Client: The target is a response regulatory domain-containing protein from Bacteroidota.

Target sequence: MKKGKVILIVDDNLNFVDRMISLLEEEANISHTVVATDFEEAKIQLNLENPDVVLLDINLPGKNGIEILKHIREKNYQCEVIMITNHFDEYYRQQCFDLGAKHFIDKSNDFGKVPSIIRESAVAN

Starting nanobody, numbered sequentially like the target: QVQLQESGGGLVQAGGSLRLSCAASGNIYALRLMGWYRQAPGKEREFVAAINRPGNTEYADSVKGRFTISRDNAKNTVYLQMNSLKPEDTAVYYCASLARAYWGQGTQVTVSS

Predicted complex (target, then binder):
């Protein structure tokens, strides 16, 4: 049996995080989720859990989510990054794709699409 | 619903040792990644050490080589062995579930010069 995917959620809105965890707990292809609320916590999780998928918000305290995306690219982590944010404009969208994000989705309108995106992720754990 | 209870803090002379314990309860996912943070007066809470369920560890540079994190999965207990303590290690130490961004109430460690 193939081991499920490890998901890192990077977001400082803990109510949103709780909703996302509840949504993802129904997915048989997910091993577990871990949470980071800022840049430093995200680095710890990337190193310890080697997540397959990172759900990444742009608006974070301190260094924002684009800085985390840069870090992932710079360190060559083997994970798929899904930007999920209310900062949905073309400038941020293009910047994130240029930095290697795989998806850029609207936090309010596309919340329910996250499980299907994860199921179709090519990254093996 | 994660419950974390720290113990083992106290006063110790520089160069001494302390062992902190964290009794934890919660679902298996909440307890997969556990660790310790600390906060000195007037400073931000900072990462100290983390351990996942298989036993892989990460340490802050300031404590690497002096502190050892471990866990007993049967007891759901996480330990922090702190050796070669320095006055700058003085802080409140918080047990944490990093899988859920959750912290305990903390235990005071004071290292006298």
């Amino acid at each position: 049996m193939k081991k499920g995917k490890v998901i890192l959620i990077v977001d400082d809105n803990l109510n949103f995080v709780d909703r996302m965890i509840s949504l993802l707990e129904e997915e048989a292809n997910i091993s577990h989720t871990v949470v980071a609320t800022d840049f430093e916590e995200a680095k710890i999780q990337l190193n310890l859990e080697n997540p397959d998928v990172v759900l990444l918000d742009i608006n974070l305290p301190g260094k924002n989510g684009i800085e985390i995306l840069k870090h992932i690219r710079e360190k060559n982590y083997q994970c798929e990054v899904i930007m999920i944010t209310n900062h949905f404009d073309e400038y941020y969208r293009q910047q994130c794709f240029d930095l290697g994000a795989k998806h850029f989705i609207d936090k309010s309108n596309d919340f329910g699409k996250v499980p299907s995106i994860i199921r179709e992720s090519a990254v093996a754990n | 619903q994660v419950q974390l209870q720290e113990s083992g803090g106290g006063l110790v002379q520089a160069g001494g040792s302390l062992r902190l314990s964290c009794a934890a309860s919660g679902n298996i996912y909440a307890l997969r990644l556990m660790g310790w943070y600390r906060q000195a007066p007037g400073k931000e809470r900072e990462f100290v050490a983390a351990i996942n369920r298989p036993g892989n560890t990460e340490y802050a540079d300031s404590v690497k080589g002096r502190f050892t994190i471990s866990r007993d999965n049967a007891k759901n207990t996480v330990y922090l062995q702190m050796n070669s303590l320095k006055p700058e290690d003085t802080a409140v130490y918080y047990c944490a579930s990093l899988a859920r961004a959750y912290w305990g109430q903390g235990t005071q460690v004071t290292v006298s010069s």

Consultant: Every structure and binding effect here is a computational prediction, with no laboratory measurement behind it.

Client: Up, down, or flat: binding after the nanobody mutations Y29→S, A50→R and N52→P?

Consultant: Down, by prediction. In the starting design, CDR1's Y29 rests against target H32. In CDR2, A50 grazes target L48 and N52 hydrogen-bonds to that residue's backbone. Serine gives up the ring, arginine adds bulk and charge, and proline cannot donate a hydrogen bond. Any could contribute, but the variant has no reliable placement to inspect.

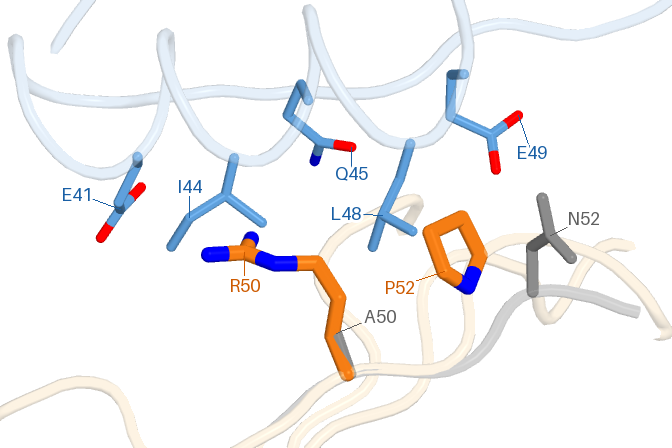
A50→R and N52→P overlaid on the earlier pose near target I44, L48 and E49, with old side chains gray, new ones orange and target residues blue. Each close-up shows one of several predicted models, with close polar atoms joined by dashes; some don't hold up in repeat predictions, and the text doesn't count them.

Client: Is binding lost with R32→K and A101→L?

Consultant: No, it's predicted to be roughly preserved. In CDR1, lysine still lies against target H32 but lacks arginine's hydrogen bond to it. In CDR3, leucine packs against target V35 and T37, which alanine only brushes. The loss and gain may cancel, and the starting design remains the incumbent.

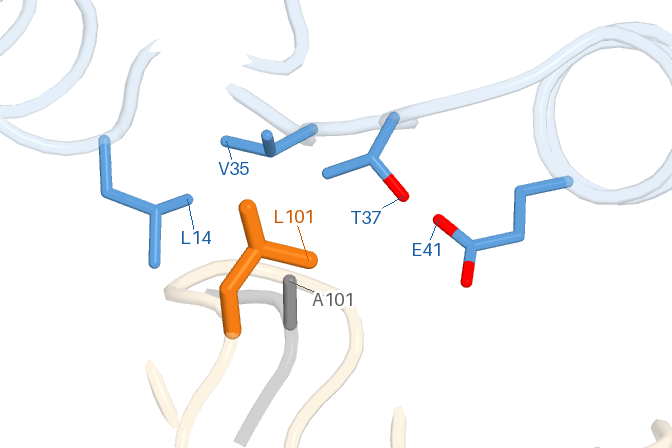
A101→L beside target L14, V35 and T37.

Client: I'm planning to introduce E58→S and L98→D. What happens to binding?

Consultant: Predicted binding decreases, and the model cannot place the variant with confidence. CDR2's E58 leans on target N47 and L48, which serine may be too short to reach. CDR3's L98 hydrogen-bonds through its backbone to target Q45. Aspartate retains that backbone but brings a charge that is costly to bury.

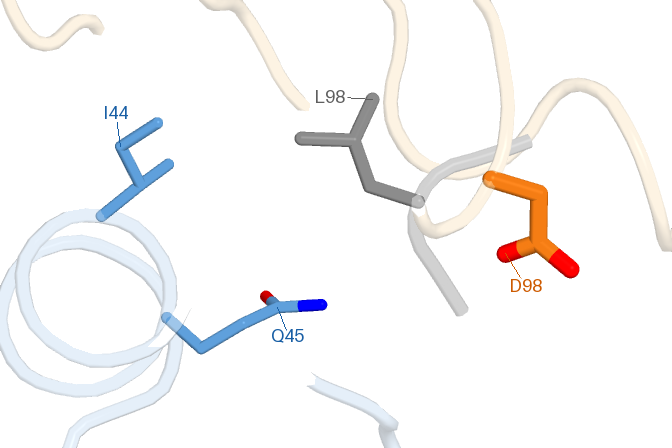
L98→D near target I44 and Q45.

Client: Up, down, or flat: binding after L98→F and A101→M?

Consultant: Down, in the model. Both mutations enlarge CDR3 side chains, one at the backbone bond to target Q45 and one at the light contact with target V35 and T37. Crowding is possible, but without a dependable pose I can't attribute the drop to either.

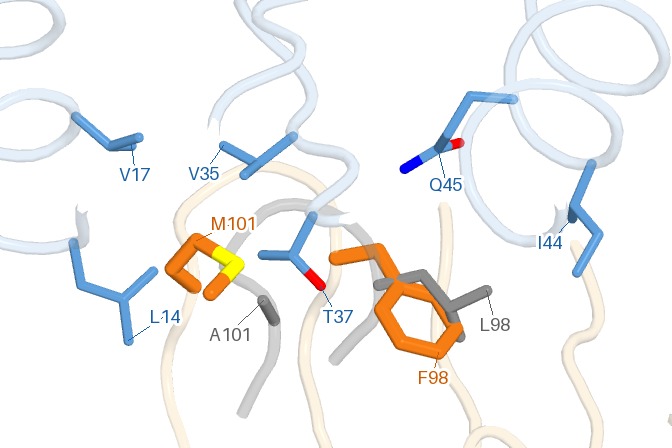
L98→F and A101→M among target V35, T37, I44 and Q45.

Client: Is binding lost with L33→F, E58→Q and A101→L?

Consultant: Yes, predicted binding declines, and no clear pose emerges. CDR1's L33 sits against target Q45, where a rigid ring may fit poorly. Glutamine keeps E58's length beside target N47 and L48 but removes its charge. A101→L also appears in the neutral round, so suspicion leans toward the other mutations.

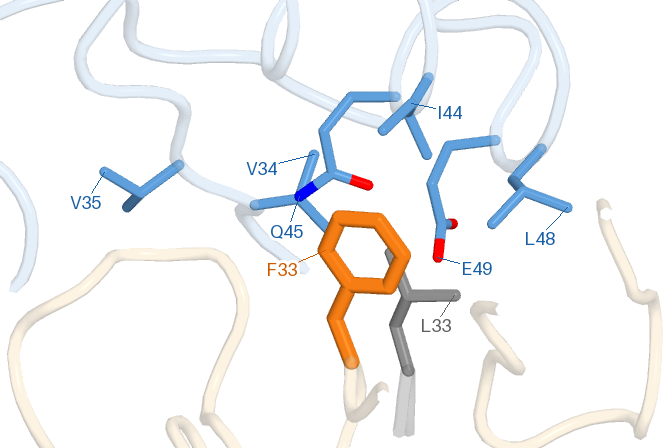
L33→F near target V34, Q45 and E49.

Client: I'm planning to introduce A99→V and R100→E. What happens to binding?

Consultant: Binding is expected to decrease. In CDR3, A99 pairs backbone to backbone with target V35, while R100 lies on target I21 and hydrogen-bonds to the backbone of target T33. Valine adds branching, and glutamate reverses the charge and loses arginine's hydrogen-bond donors. Either might unsettle the loop, though the new arrangement is uncertain.

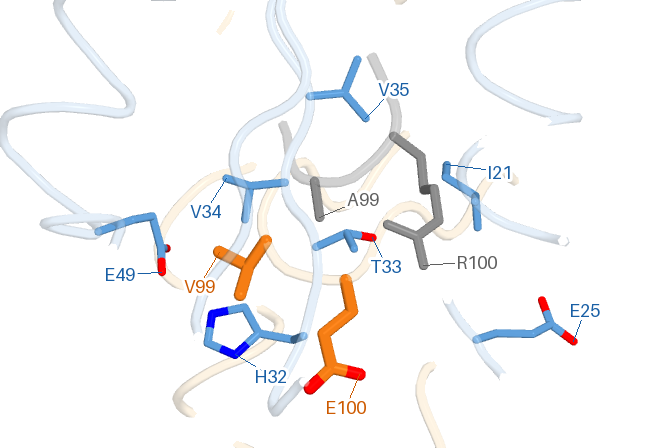
A99→V and R100→E near target I21, T33 and V35.

Client: Up, down, or flat: binding after N56→G and A101→L?

Consultant: Up, by prediction, making this the incumbent. CDR2 position 56 only skims target L48 before and after, while L101 now packs against target T37. Leucine's larger surface may help, or glycine may let CDR2 bend more comfortably. Neither is tested alone, so the gain belongs to the pair.

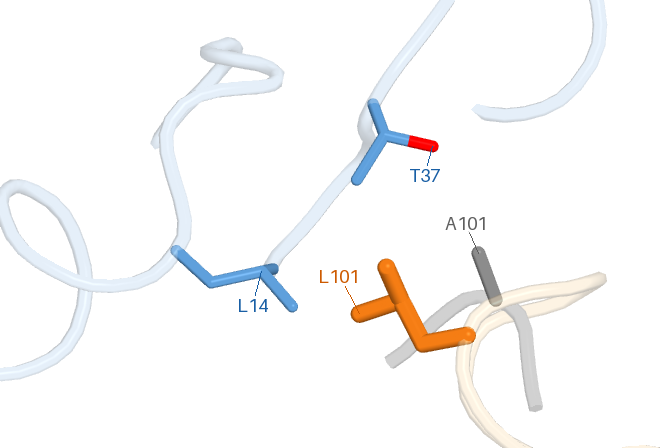
A101→L near target L14 and T37, with the old binder overlaid on the new pose.

Client: Is binding lost with N52→V, A99→N and R100→N?

Consultant: Yes, predicted binding declines sharply. The incumbent sits somewhat differently from the start: N52 hydrogen-bonds to target E49 and the L48 backbone, A99 rests on target E41, and R100 forms a salt bridge with target D38. Valine's side chain cannot hydrogen-bond, N99 adds polar bulk, and N100 has no charge. Together these plausibly explain why the variant finds no convincing pose.

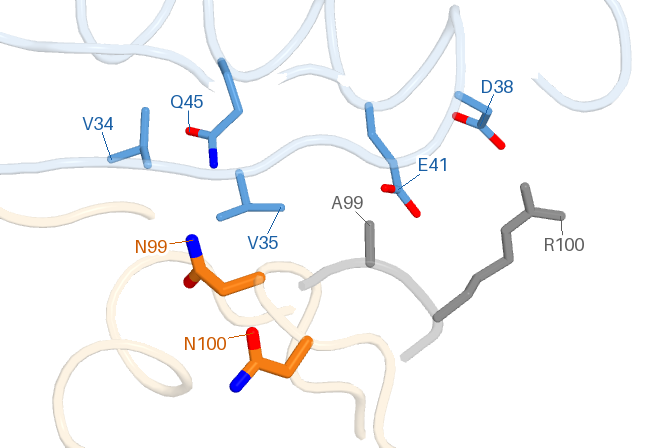
A99→N and R100→N overlaid on the earlier pose near target D38 and E41.

Client: I'm planning to introduce L33→Y and N52→H. What happens to binding?

Consultant: Modelled binding decreases steeply, leaving no trustworthy placement. L33 nestles against target I44 and Q45, and tyrosine may need more room. Histidine can hydrogen-bond, but its ring may not reproduce N52's geometry with target L48 and E49.

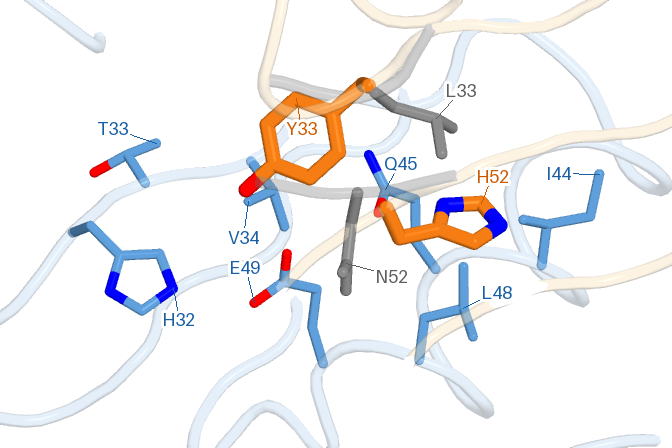
L33→Y and N52→H overlaid on the earlier pose near target I44, Q45, L48 and E49.

Client: Up, down, or flat: binding after L33→V?

Consultant: Up, in the prediction, and this single mutation gives a new incumbent. Valine packs against target E49 instead of I44 and Q45. Meanwhile, binder R32 loses a salt bridge to target E49, and L101 leaves target T37. Those losses don't explain a gain, but a shorter nonpolar side chain may let the surfaces settle together better.

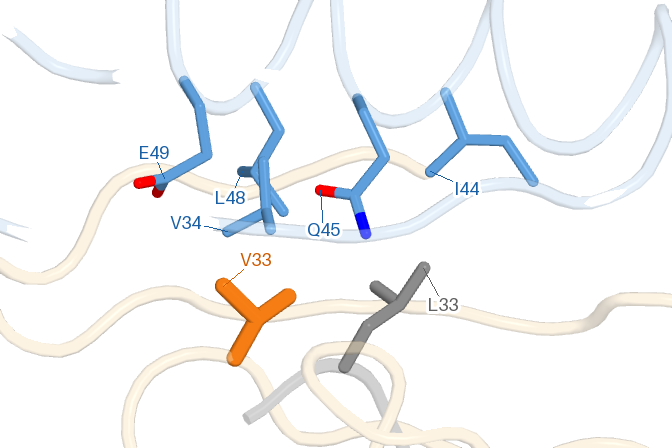
L33→V among target I44, Q45 and E49.

Client: Is binding lost with V33→K?

Consultant: Yes, predicted binding declines severely. V33 touches target E49, so a salt bridge looks conceivable, yet the lysine variant has no credible pose. Given the losing variants with phenylalanine and tyrosine here, I infer that compact shape matters more than an opposite charge.

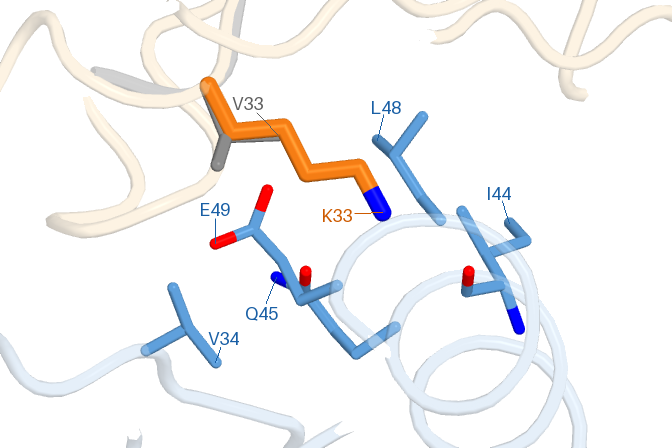
V33→K overlaid on the earlier pose near target V34 and E49.

Client: I'm planning to introduce A30→L, R32→K and A99→Q. What happens to binding?

Consultant: Computed binding increases, and all three join the incumbent. CDR1 position 30 has no lasting contact either way. K32 keeps the packing on target H32 without the hydrogen bond. Q99 brushes target I21 and the H32 to V35 strand, whereas alanine grazes V34, V35 and Q45.

Elsewhere, binder E58 reaches target I44, L98 pairs backbones with target V35, and R100 trades its hydrogen bonds to target T33 for a salt bridge with target D18. That reseating may explain the gain, but no single mutation can claim it.

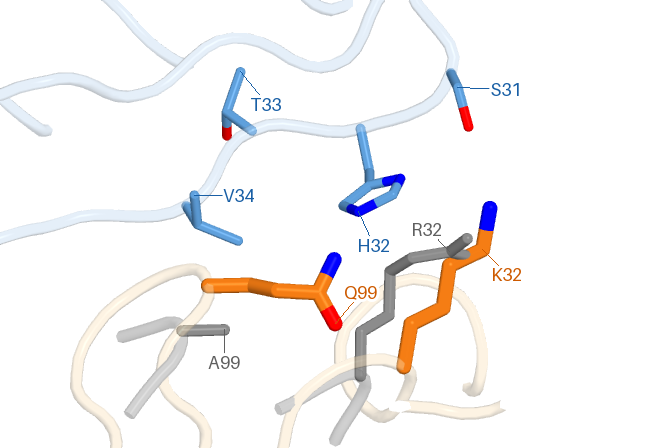
A99→Q and R32→K beside target H32, T33 and V34.

Client: Up, down, or flat: binding after I28→K and G56→K?

Consultant: About flat, by prediction, so the incumbent stays. CDR1 position 28 makes no persistent contact as either residue. K56 packs on target L48, which glycine hardly reaches, and hydrogen-bonds to the target N47 backbone. The added contacts bring no evident benefit, perhaps because pinning a flexible lysine has its own cost.

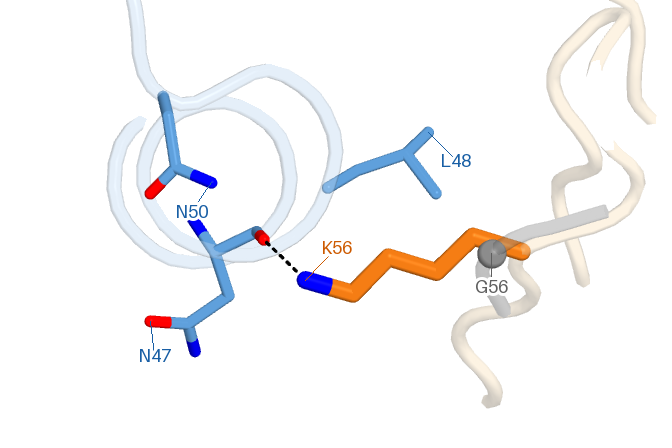
G56→K beside target N47 and L48.

Client: Is binding lost with L101→E?

Consultant: Yes, predicted binding declines heavily. In the incumbent, L101 covers target L14 and V35, a nonpolar patch. Glutamate lies against target T37 instead, close to the like charge of target E41. Lost hydrophobic packing and repulsion are the likely causes.

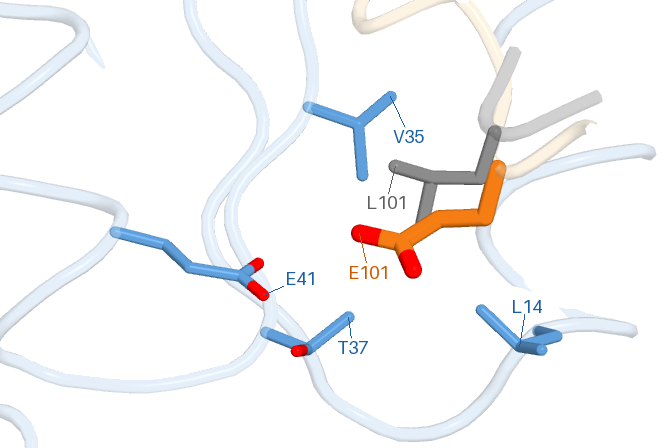
L101→E among target L14, V35, T37 and E41.

Client: I'm planning to introduce L98→Y. What happens to binding?

Consultant: Predicted binding decreases, so leucine stays. The backbone pairing with target V35 survives, so that contact doesn't explain the drop. Since phenylalanine here also belongs to a losing variant, aromatic bulk may be awkward at this position.

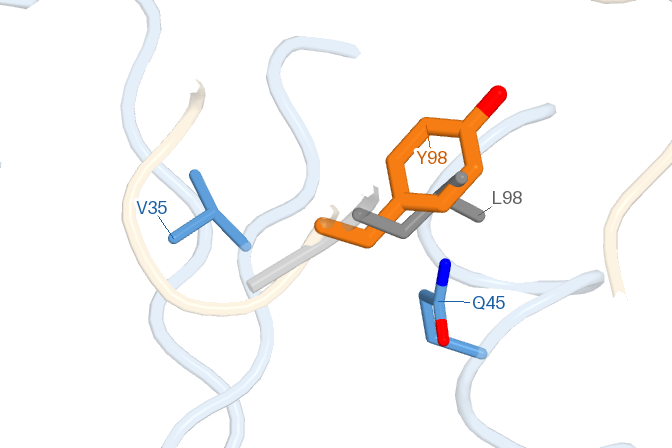
L98→Y near target V35 and Q45.

Client: Up, down, or flat: binding after Q99→N and L101→N?

Consultant: Far down, in the model. N99 packs on target V34 rather than skimming the strand, and N101 keeps target L14 but loses V35. Binder Y37 gains a hydrogen bond to target E41, but V33 leaves target V34 and R100's bridge to target D18 breaks. A polar residue on the nonpolar patch is a plausible cause, though position 99 may contribute.

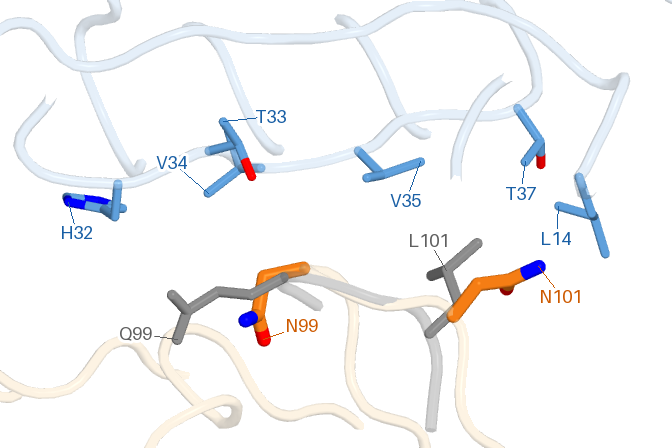
Q99→N and L101→N near target L14, V34 and V35.

Client: Which design comes out best overall?

Consultant: The incumbent carrying A30→L, R32→K, L33→V, N56→G, A99→Q and A101→L. Its predicted binding is far better than the start's, with moderate confidence in the interface.

Final sequence: QVQLQESGGGLVQAGGSLRLSCAASGNIYLLKVMGWYRQAPGKEREFVAAINRPGGTEYADSVKGRFTISRDNAKNTVYLQMNSLKPEDTAVYYCASLQRLYWGQGTQVTVSS

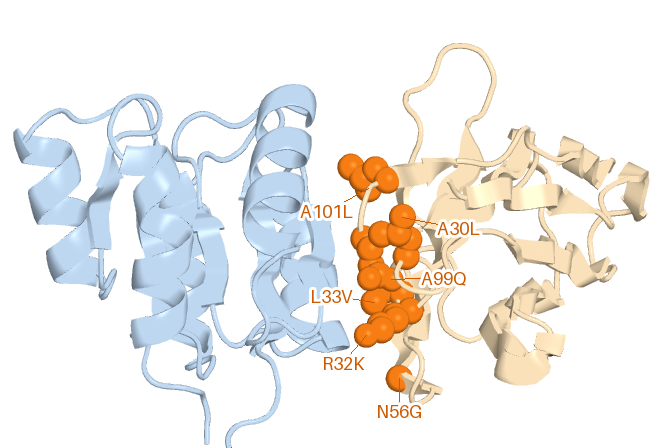
The whole final complex, with the target pale blue, the binder pale orange and side chains that differ from the start as orange spheres.

Client: What does this target want from a binder?

Consultant: The predictions favor a compact nonpolar residue at binder position 33, with valine against target V34 and E49, and a hydrophobic one at 101, with leucine covering target L14 and V35. They also favor leucine at 98, whose backbone pairs with target V35. Single mutations support these choices.

Less directly, they favor R100 for its charge beside target D18 and packing on I21, N52 for hydrogen bonds to target L48 and E49, and E58 for its reach across target I44, N47 and L48. Binder K32 rests on target H32, and framework F47 on target I44.

They argue against lysine at 33, tyrosine at 98 and acid at 101. From combined mutations, they also caution against aromatics at 33, asparagine at 101, and replacing N52 or R100.